The target is the bacterial hydrogenase maturation factor HybF.

Target sequence: MHELSLCQSAVEIIQRQAEQHDVKRVTAVWLEIGALSCVEESAVRFSFEIVCHGTVAQGCDLHIVYKPAQAWCWDCSQVVEIHQHDAQCPLCHGERLRVDTGDSLIVKSIEVE

Starting nanobody, numbered sequentially along the chain like the target: QVQLVEYGGGSVQAGGYLRLSCVASGSISRLNYIGWYRQAPGKERELVASISSGGSTAYADSVKGRFTISRDNAKNTVYLQMNSLKPEDTAVYYCAAVLYTILPIRYWGQGTQVTVSS

Predicted starting complex, target first:
């Protein structure tokens, strides 16, 4: 499953950072998901919980934030933010957009006790 | 690991004052923000005040003019001076700090109870 593989990579990053900073327990994790990604939030939450078993992040609170994609609007000649694939320029409502960012799921931050 | 311990909680009457201390231990050489949060019964935890490594401060609207945050880097301590206390200030107060690395890490203290009676 795509979400499972992404969550495995995220937890590996968390584990390396926890080891580097002598963190014994991660109480919350903030994930940033690209607004244009094809991942399903419920699948991410499910996969993340599974992958966290036996790690410093087991039982942590999972917070997901969406990162808007950036696009060049040919009509406005500027970079604008878009949130979905049905994008119109939020300034002029034009449809001539070049999307400059790809999909991503990254660990934004963690909380520890 | 950075650990945060809060001191100075207690009970006071409305109009009174308290000073909270948050003492940090461990390695905090790159600690970017330290702040105070509070959580009243039945409510979500909210930011009260924060101070950056450069000394910039921010306050919740409900405490502006009454609370002052300050930082003593030599002692790894952040203070919250709480004046003109009101019953609605009653809450558990938590110290929190952010260590900026490649992956930001937020540390939480255990909390200290502040009770303001009318």
């Amino acid at each position: 499953m795509h979400e499972l593989s992404l969550c495995q990579s995220a937890v590996e990053i968390i584990q390396r950072q926890a080891e580097q900073h002598d963190v014994k327990r991660v109480t919350a994790v903030w994930l940033e998901i690209g607004a244009l990604s094809c991942v399903e939030e419920s699948a991410v939450r499910f996969s993340f919980e599974i992958v966290c078993h036996g790690t410093v992040a087991q039982g942590c609170d999972l917070h997901i934030v969406y990162k808007p994609a950036q696009a060049w609007c040919w009509d406005c000649s500027q970079v604008v933010e878009i949130h979905q694939h049905d994008a119109q320029c939020p300034l002029c409502h034009g449809e001539r957009l070049r999307v400059d960012t790809g999909d991503s799921l990254i660990v934004k931050s963690i909380e520890v006790e | 690991q950075v650990q945060l311990v809060e001191y100075g909680g207690g009970s006071v009457q409305a109009g009174g004052y308290l000073r909270l201390s948050c003492v940090a231990s461990g390695s905090i050489s790159r600690l970017n923000y330290i702040g105070w949060y509070r959580q009243a019964p039945g409510k979500e935890r909210e930011l009260v005040a924060s101070i950056s490594s450069g000394g910039s401060t921010a306050y919740a609207d409900s405490v502006k003019g009454r609370f002052t945050i300050s930082r003593d880097n030599a002692k790894n301590t952040v203070y919250l001076q709480m004046n003109s206390l009101k019953p609605e200030d009653t809450a558990v107060y938590y110290c929190a700090a952010v260590l900026y690395t490649i992956l930001p890490i937020r540390y939480w203290g255990q909390g200290t109870q502040v009770t303001v009676s009318s």

No experimental measurements went into this, so all structures and effects on binding are computational predictions.

The first mutant, Ser52Thr/Pro104Ala, ranked better than the starting design. Position 52 in CDR2 had no steady target contact with either side chain. In CDR3, Pro104 had made a backbone hydrogen bond with the target's Ile110, and Ala104 kept it while adding a backbone bond to Lys108 and a contact with Ser109. Proline lacks an amide hydrogen, so replacing it plausibly let the loop pair more fully with this target strand, although neither change was tested alone. Nearby, the binder's Ile102 gained contact with target Gln17, Leu103 lost target Ser109, and Trp108 lost its backbone bond to target Val112. This became the template, the design on which further changes were made.

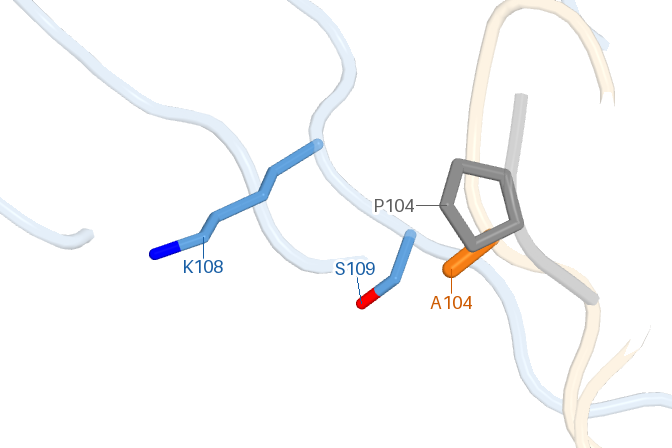
Pro104Ala beside target Lys108 and Ser109, with the old side chain in gray, the new one in orange and target residues in blue. Dashes in these pictures mark polar contacts in a single prediction; some don't hold up in repeat predictions, and the text doesn't count them.

Leu99Phe/Ile105Tyr scored far below the template. In CDR3, Leu99 had rested against His21 of the target helix, while Ile105 bridged that histidine and the strand residues Ile110 and Val112. The mutant could not be placed on the target with confidence, so it offered no new contacts to inspect. The aromatic rings may have crowded this area.

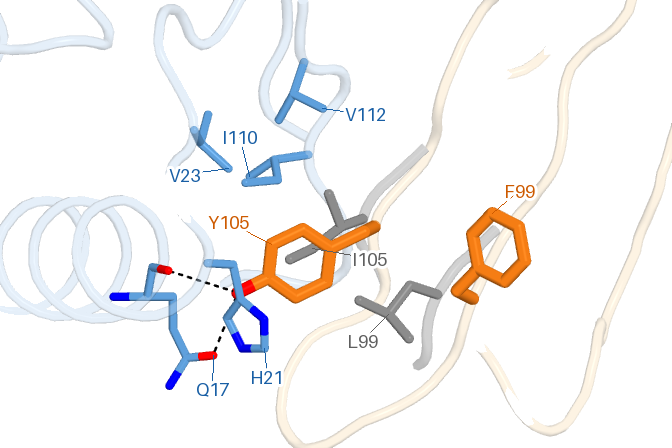
Ile105Tyr and Leu99Phe with target Gln17, His21, Val23, Ile110 and Val112.

Leu99Phe/Ile105Ala was also far inferior by the score, and its binding mode was uncertain. Alanine would remove most of the hydrophobic bulk that Ile105 had set against the target's His21, Ile110 and Val112. However, this mutant shared Leu99Phe with the previous one, so the phenylalanine could have contributed to both results.

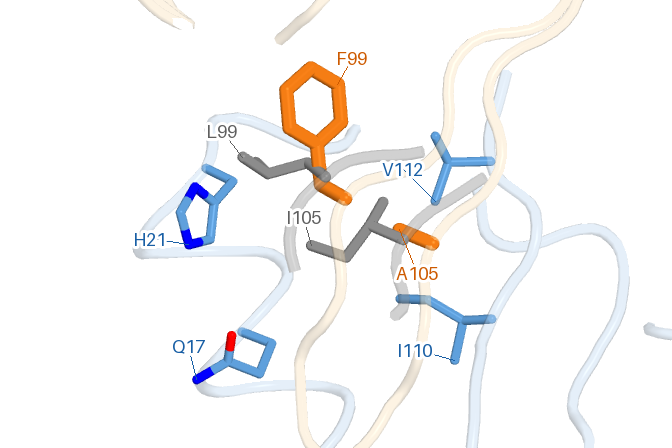
Ile105Ala and Leu99Phe, laid onto the template's pose, with target Gln17, His21, Ile110 and Val112.

For Leu103Phe/Ile105Val, the predicted effect was strongly negative. Leu103 had nestled among the target's Gln17, Val107 and Ile110, sharing that last residue with Ile105. No reliable complex emerged. Enlarging one side chain while shortening the other kept both hydrophobic, which suggests that shape mattered as well as greasiness.

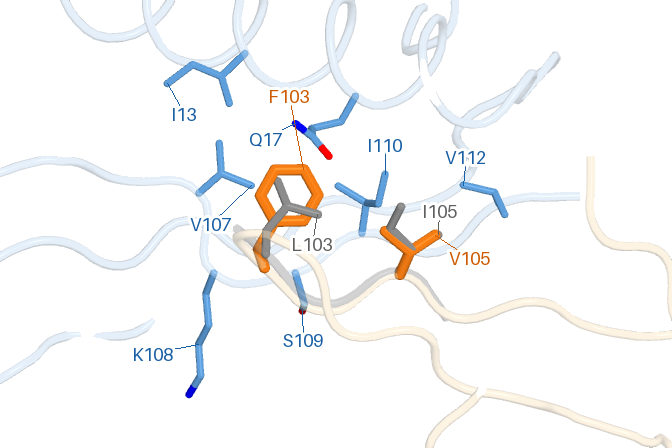
Leu103Phe and Ile105Val with target Ile13, Gln17, the Val107 to Ile110 stretch and Val112.

Leu99Thr/Ile102Phe ranked far worse. Both CDR3 residues had faced the target helix, Leu99 at His21 and Ile102 at Gln17, and the mutant had no trustworthy placement. Smaller, more polar threonine may have covered the histidine poorly, or the added ring may have disturbed the loop.

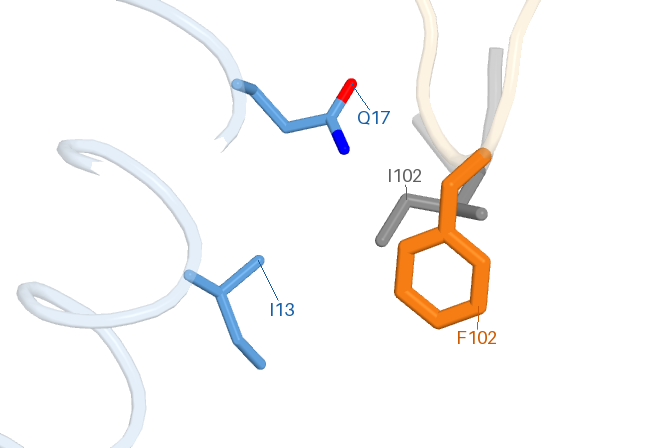
Ile102Phe near target Ile13 and Gln17.

Ser56Glu/Tyr100Ile scored above the template. Neither position 56 in CDR2 nor position 100 in CDR3 touched the target consistently, before or after. The contacts therefore did not explain the gain, and it could not be assigned to either change. Both were carried into the new template.

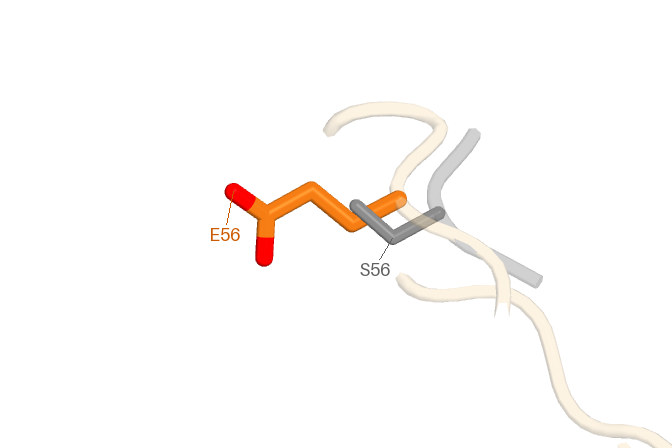
Ser56Glu, with no target residue close enough to be drawn.

Ala58Tyr ranked about level with that template. This CDR2 position made no lasting target contact as alanine or tyrosine, so the large ring apparently had nothing on HybF to engage. The alanine stayed.

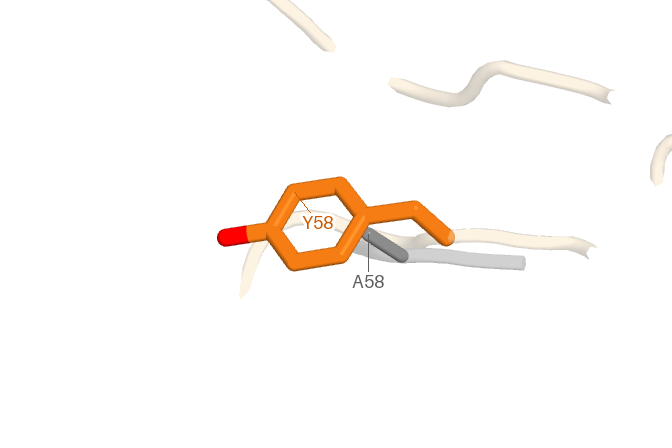
Ala58Tyr, with no target residue near enough to show.

Ile102Phe on its own had a negative predicted effect. The phenylalanine kept isoleucine's contact with target Gln17 and also reached Ile13, but the binder's Thr101 lost its contact with target His21. The ring may have shifted the loop along the helix, at a cost the added contact did not repay. The drop was smaller than with Leu99Thr/Ile102Phe, hinting that Leu99Thr had done harm too, though the templates differed.

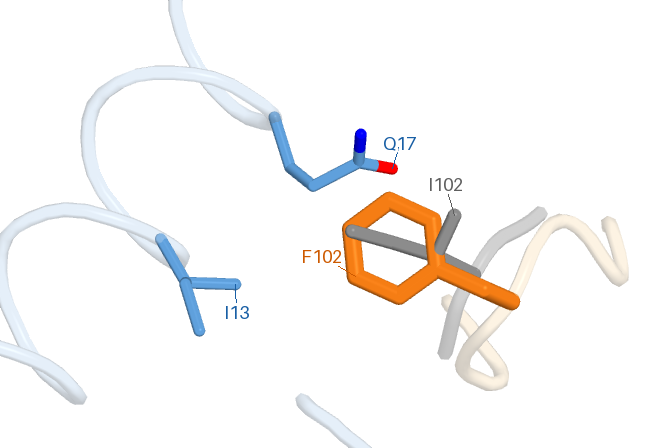
Ile102Phe alongside the target's Ile13 and Gln17.

Leu99Trp/Ile105Arg ranked far below the template. The contacts of Leu99 with target His21, and of Ile105 with His21, Ile110 and Val112, gave way to a complex too uncertain to interpret. Arginine would bring a charge to a largely hydrophobic patch and tryptophan much more bulk, and either could have upset the fit.

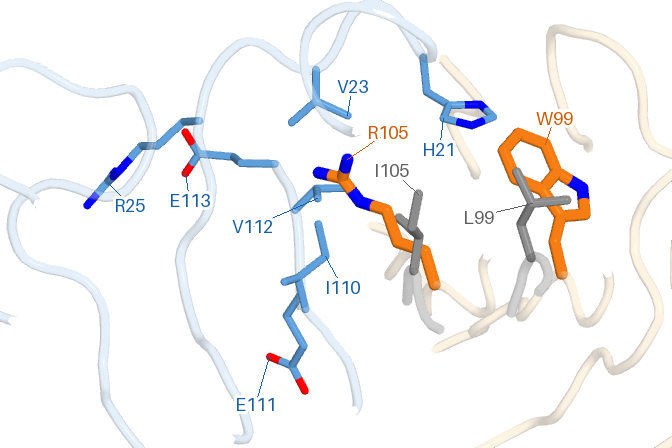
Ile105Arg and Leu99Trp, overlaid on the template's pose, with target His21, Val23, Arg25 and Ile110 to Glu113.

The predicted effect of Ile105Phe/Tyr107Val was sharply negative as well. Ile105 and Tyr107, both in CDR3, had flanked the target's Val112, and the mutant found no dependable position. A rigid ring at 105 may have fitted poorly between helix and strand, while valine at 107 would offer less surface than tyrosine.

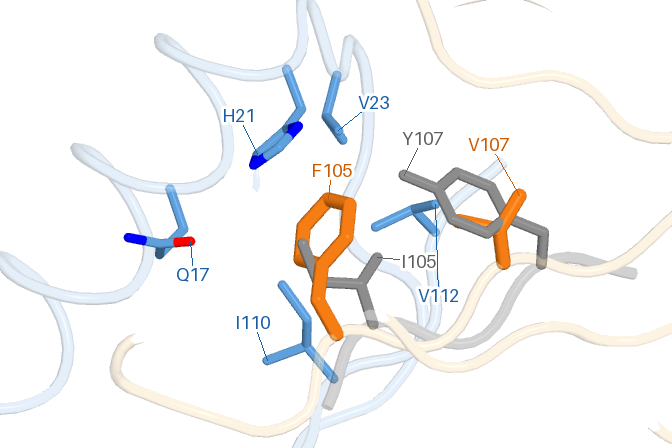
Ile105Phe and Tyr107Val with target Gln17, His21, Val23, Ile110 and Val112.

Leu103Gln/Arg106Thr was much inferior by the score, with no convincing bound arrangement. Glutamine put a polar amide where leucine had met the target's Val107, Ile110 and Gln17. Arg106 in CDR3 had bonded to target Ile110 and Val112 through its backbone, which threonine could in principle also do. That made position 103 the likelier culprit, though it was not isolated.

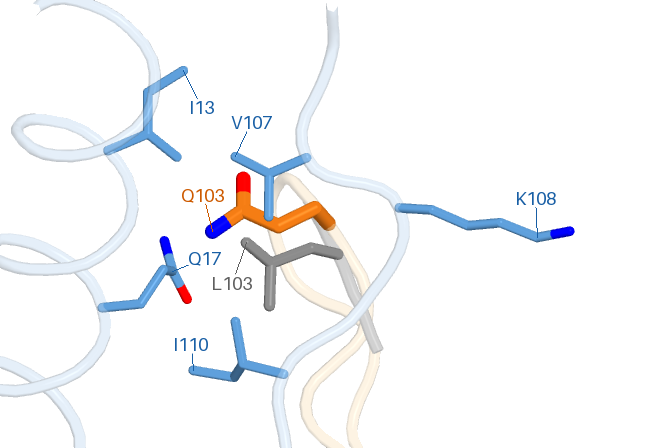
Leu103Gln with target Ile13, Gln17, Val107, Lys108 and Ile110.

Ile34Leu left the score essentially unchanged. Neither isomer at this CDR1 position had a steady contact with the target, consistent with a conservative swap away from the interface. It was not carried forward.

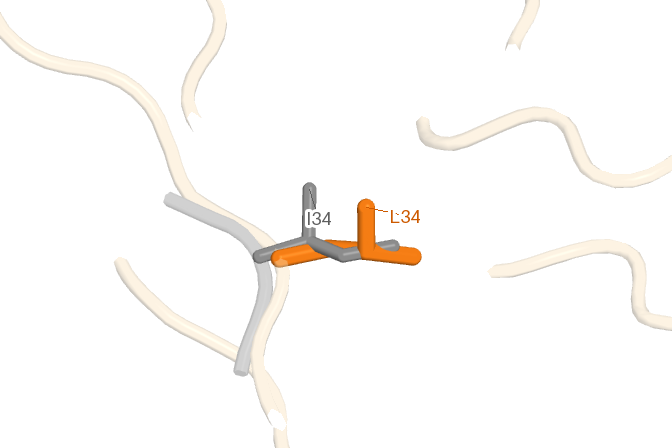
Ile34Leu, with no target residue within drawing distance.

Ala104Tyr scored about the same as the template. Tyrosine preserved alanine's backbone bonds to target Lys108 and Ile110, along with the Ser109 contact. That such different side chains did equally well suggests this position worked mainly through its backbone. Alanine was retained.

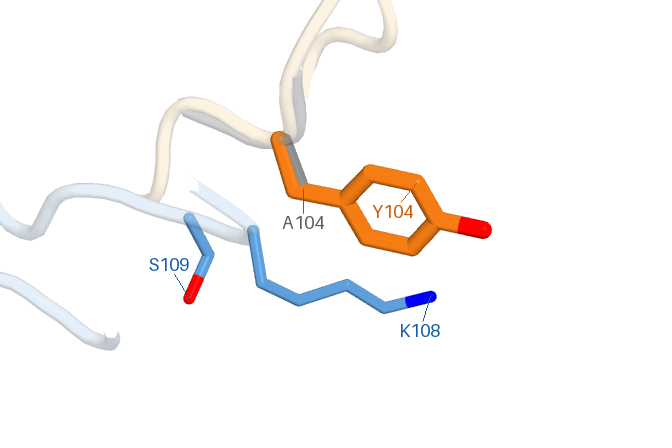
Ala104Tyr next to target Lys108 and Ser109.

Ile102Leu/Leu103Ser ranked much worse, and the complex could not be modelled reliably. Ile102 had touched the target's Gln17, and Leu103 had reached Gln17, Val107 and Ile110. Serine is too small and polar to fill leucine's place, a plausible cause, although the milder change at 102 may also have mattered.

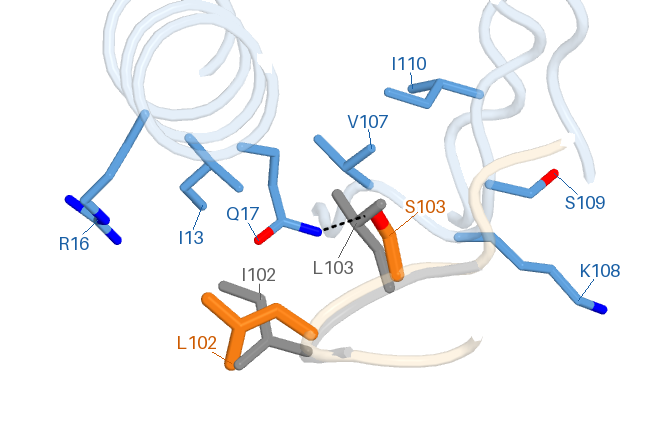
Leu103Ser and Ile102Leu with target Ile13, Arg16, Gln17 and Val107 to Ile110.

Leu31Phe was superior by the score. This CDR1 residue made no persistent target contact as leucine or phenylalanine, so the contacts gave no reason for the improvement. Better support for the binder's own loops is one guess. The mutant became the template.

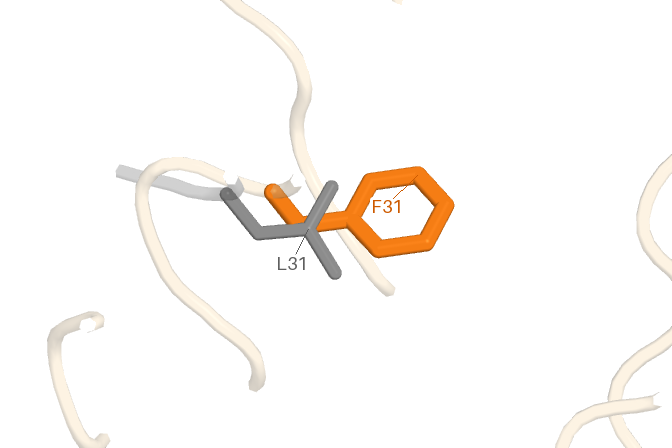
Leu31Phe, with no target residue close enough to appear.

Ile105Leu/Arg106Lys scored below it. Leu105 still touched the target's His21 and Ile110 but no longer Val112. Lys106 kept arginine's backbone bonds to target Ile110 and Val112 and added a contact with Glu111. The lost hydrophobic contact is a reasonable explanation, since leucine branches differently from isoleucine, but the lysine's share is unknown.

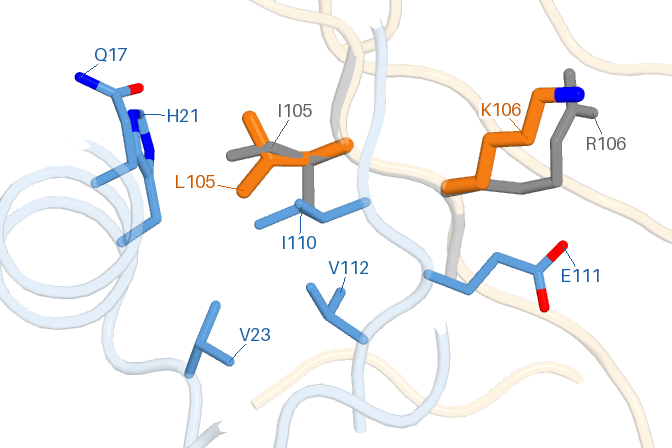
Ile105Leu and Arg106Lys with target Gln17, His21, Val23, Ile110, Glu111 and Val112.

The best design overall carried Leu31Phe/Ser52Thr/Ser56Glu/Tyr100Ile/Pro104Ala. It ranked far better than the start, and its interface was predicted with moderate confidence.

Final sequence: QVQLVEYGGGSVQAGGYLRLSCVASGSISRFNYIGWYRQAPGKERELVASITSGGETAYADSVKGRFTISRDNAKNTVYLQMNSLKPEDTAVYYCAAVLITILAIRYWGQGTQVTVSS

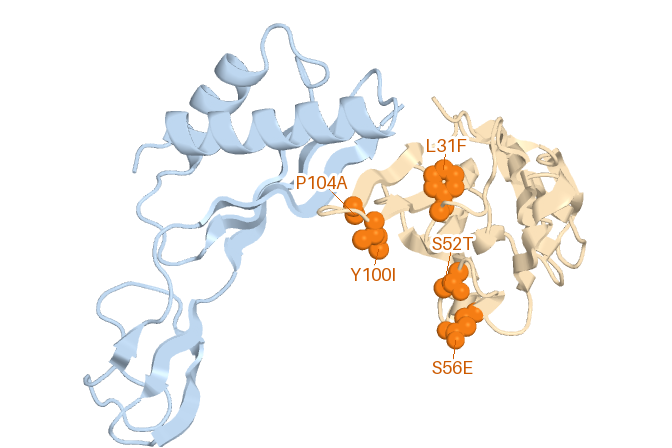
The whole final complex, with the target in pale blue, the binder in pale orange and side chains that differ from the start as orange spheres.

On HybF, the predictions favor a CDR3 that pairs with the target strand from Lys108 to Val112 while covering the neighboring helix. The pairing came from the backbones of binder residues 104, 106 and 108, the last having regained its bond to target Val112. Position 104 appears to want a free amide hydrogen, with alanine and tyrosine both acceptable. In the framework, Trp108 also hydrogen bonded to and lay against target Glu111, and Gln1 bonded to target Asp22, Lys24 and Glu113.

For side chains, the predictions favor medium-sized aliphatic residues: Leu103 against the target's Gln17, Val107 and Ile110, Ile105 against His21, Ile110 and Val112, Leu99 at His21, and Ile102 at Gln17. The binder's Thr101 added a hydrogen bond to target Gln17 and contact with His21, and Tyr107 covered Val112. Every mutant that altered binder position 99, 102, 103 or 105 ranked worse, though only Ile102Phe was tested alone. Aromatic, polar or smaller replacements at those four positions are best avoided, and further gains are better sought outside the contact surface, where most of the retained changes lay.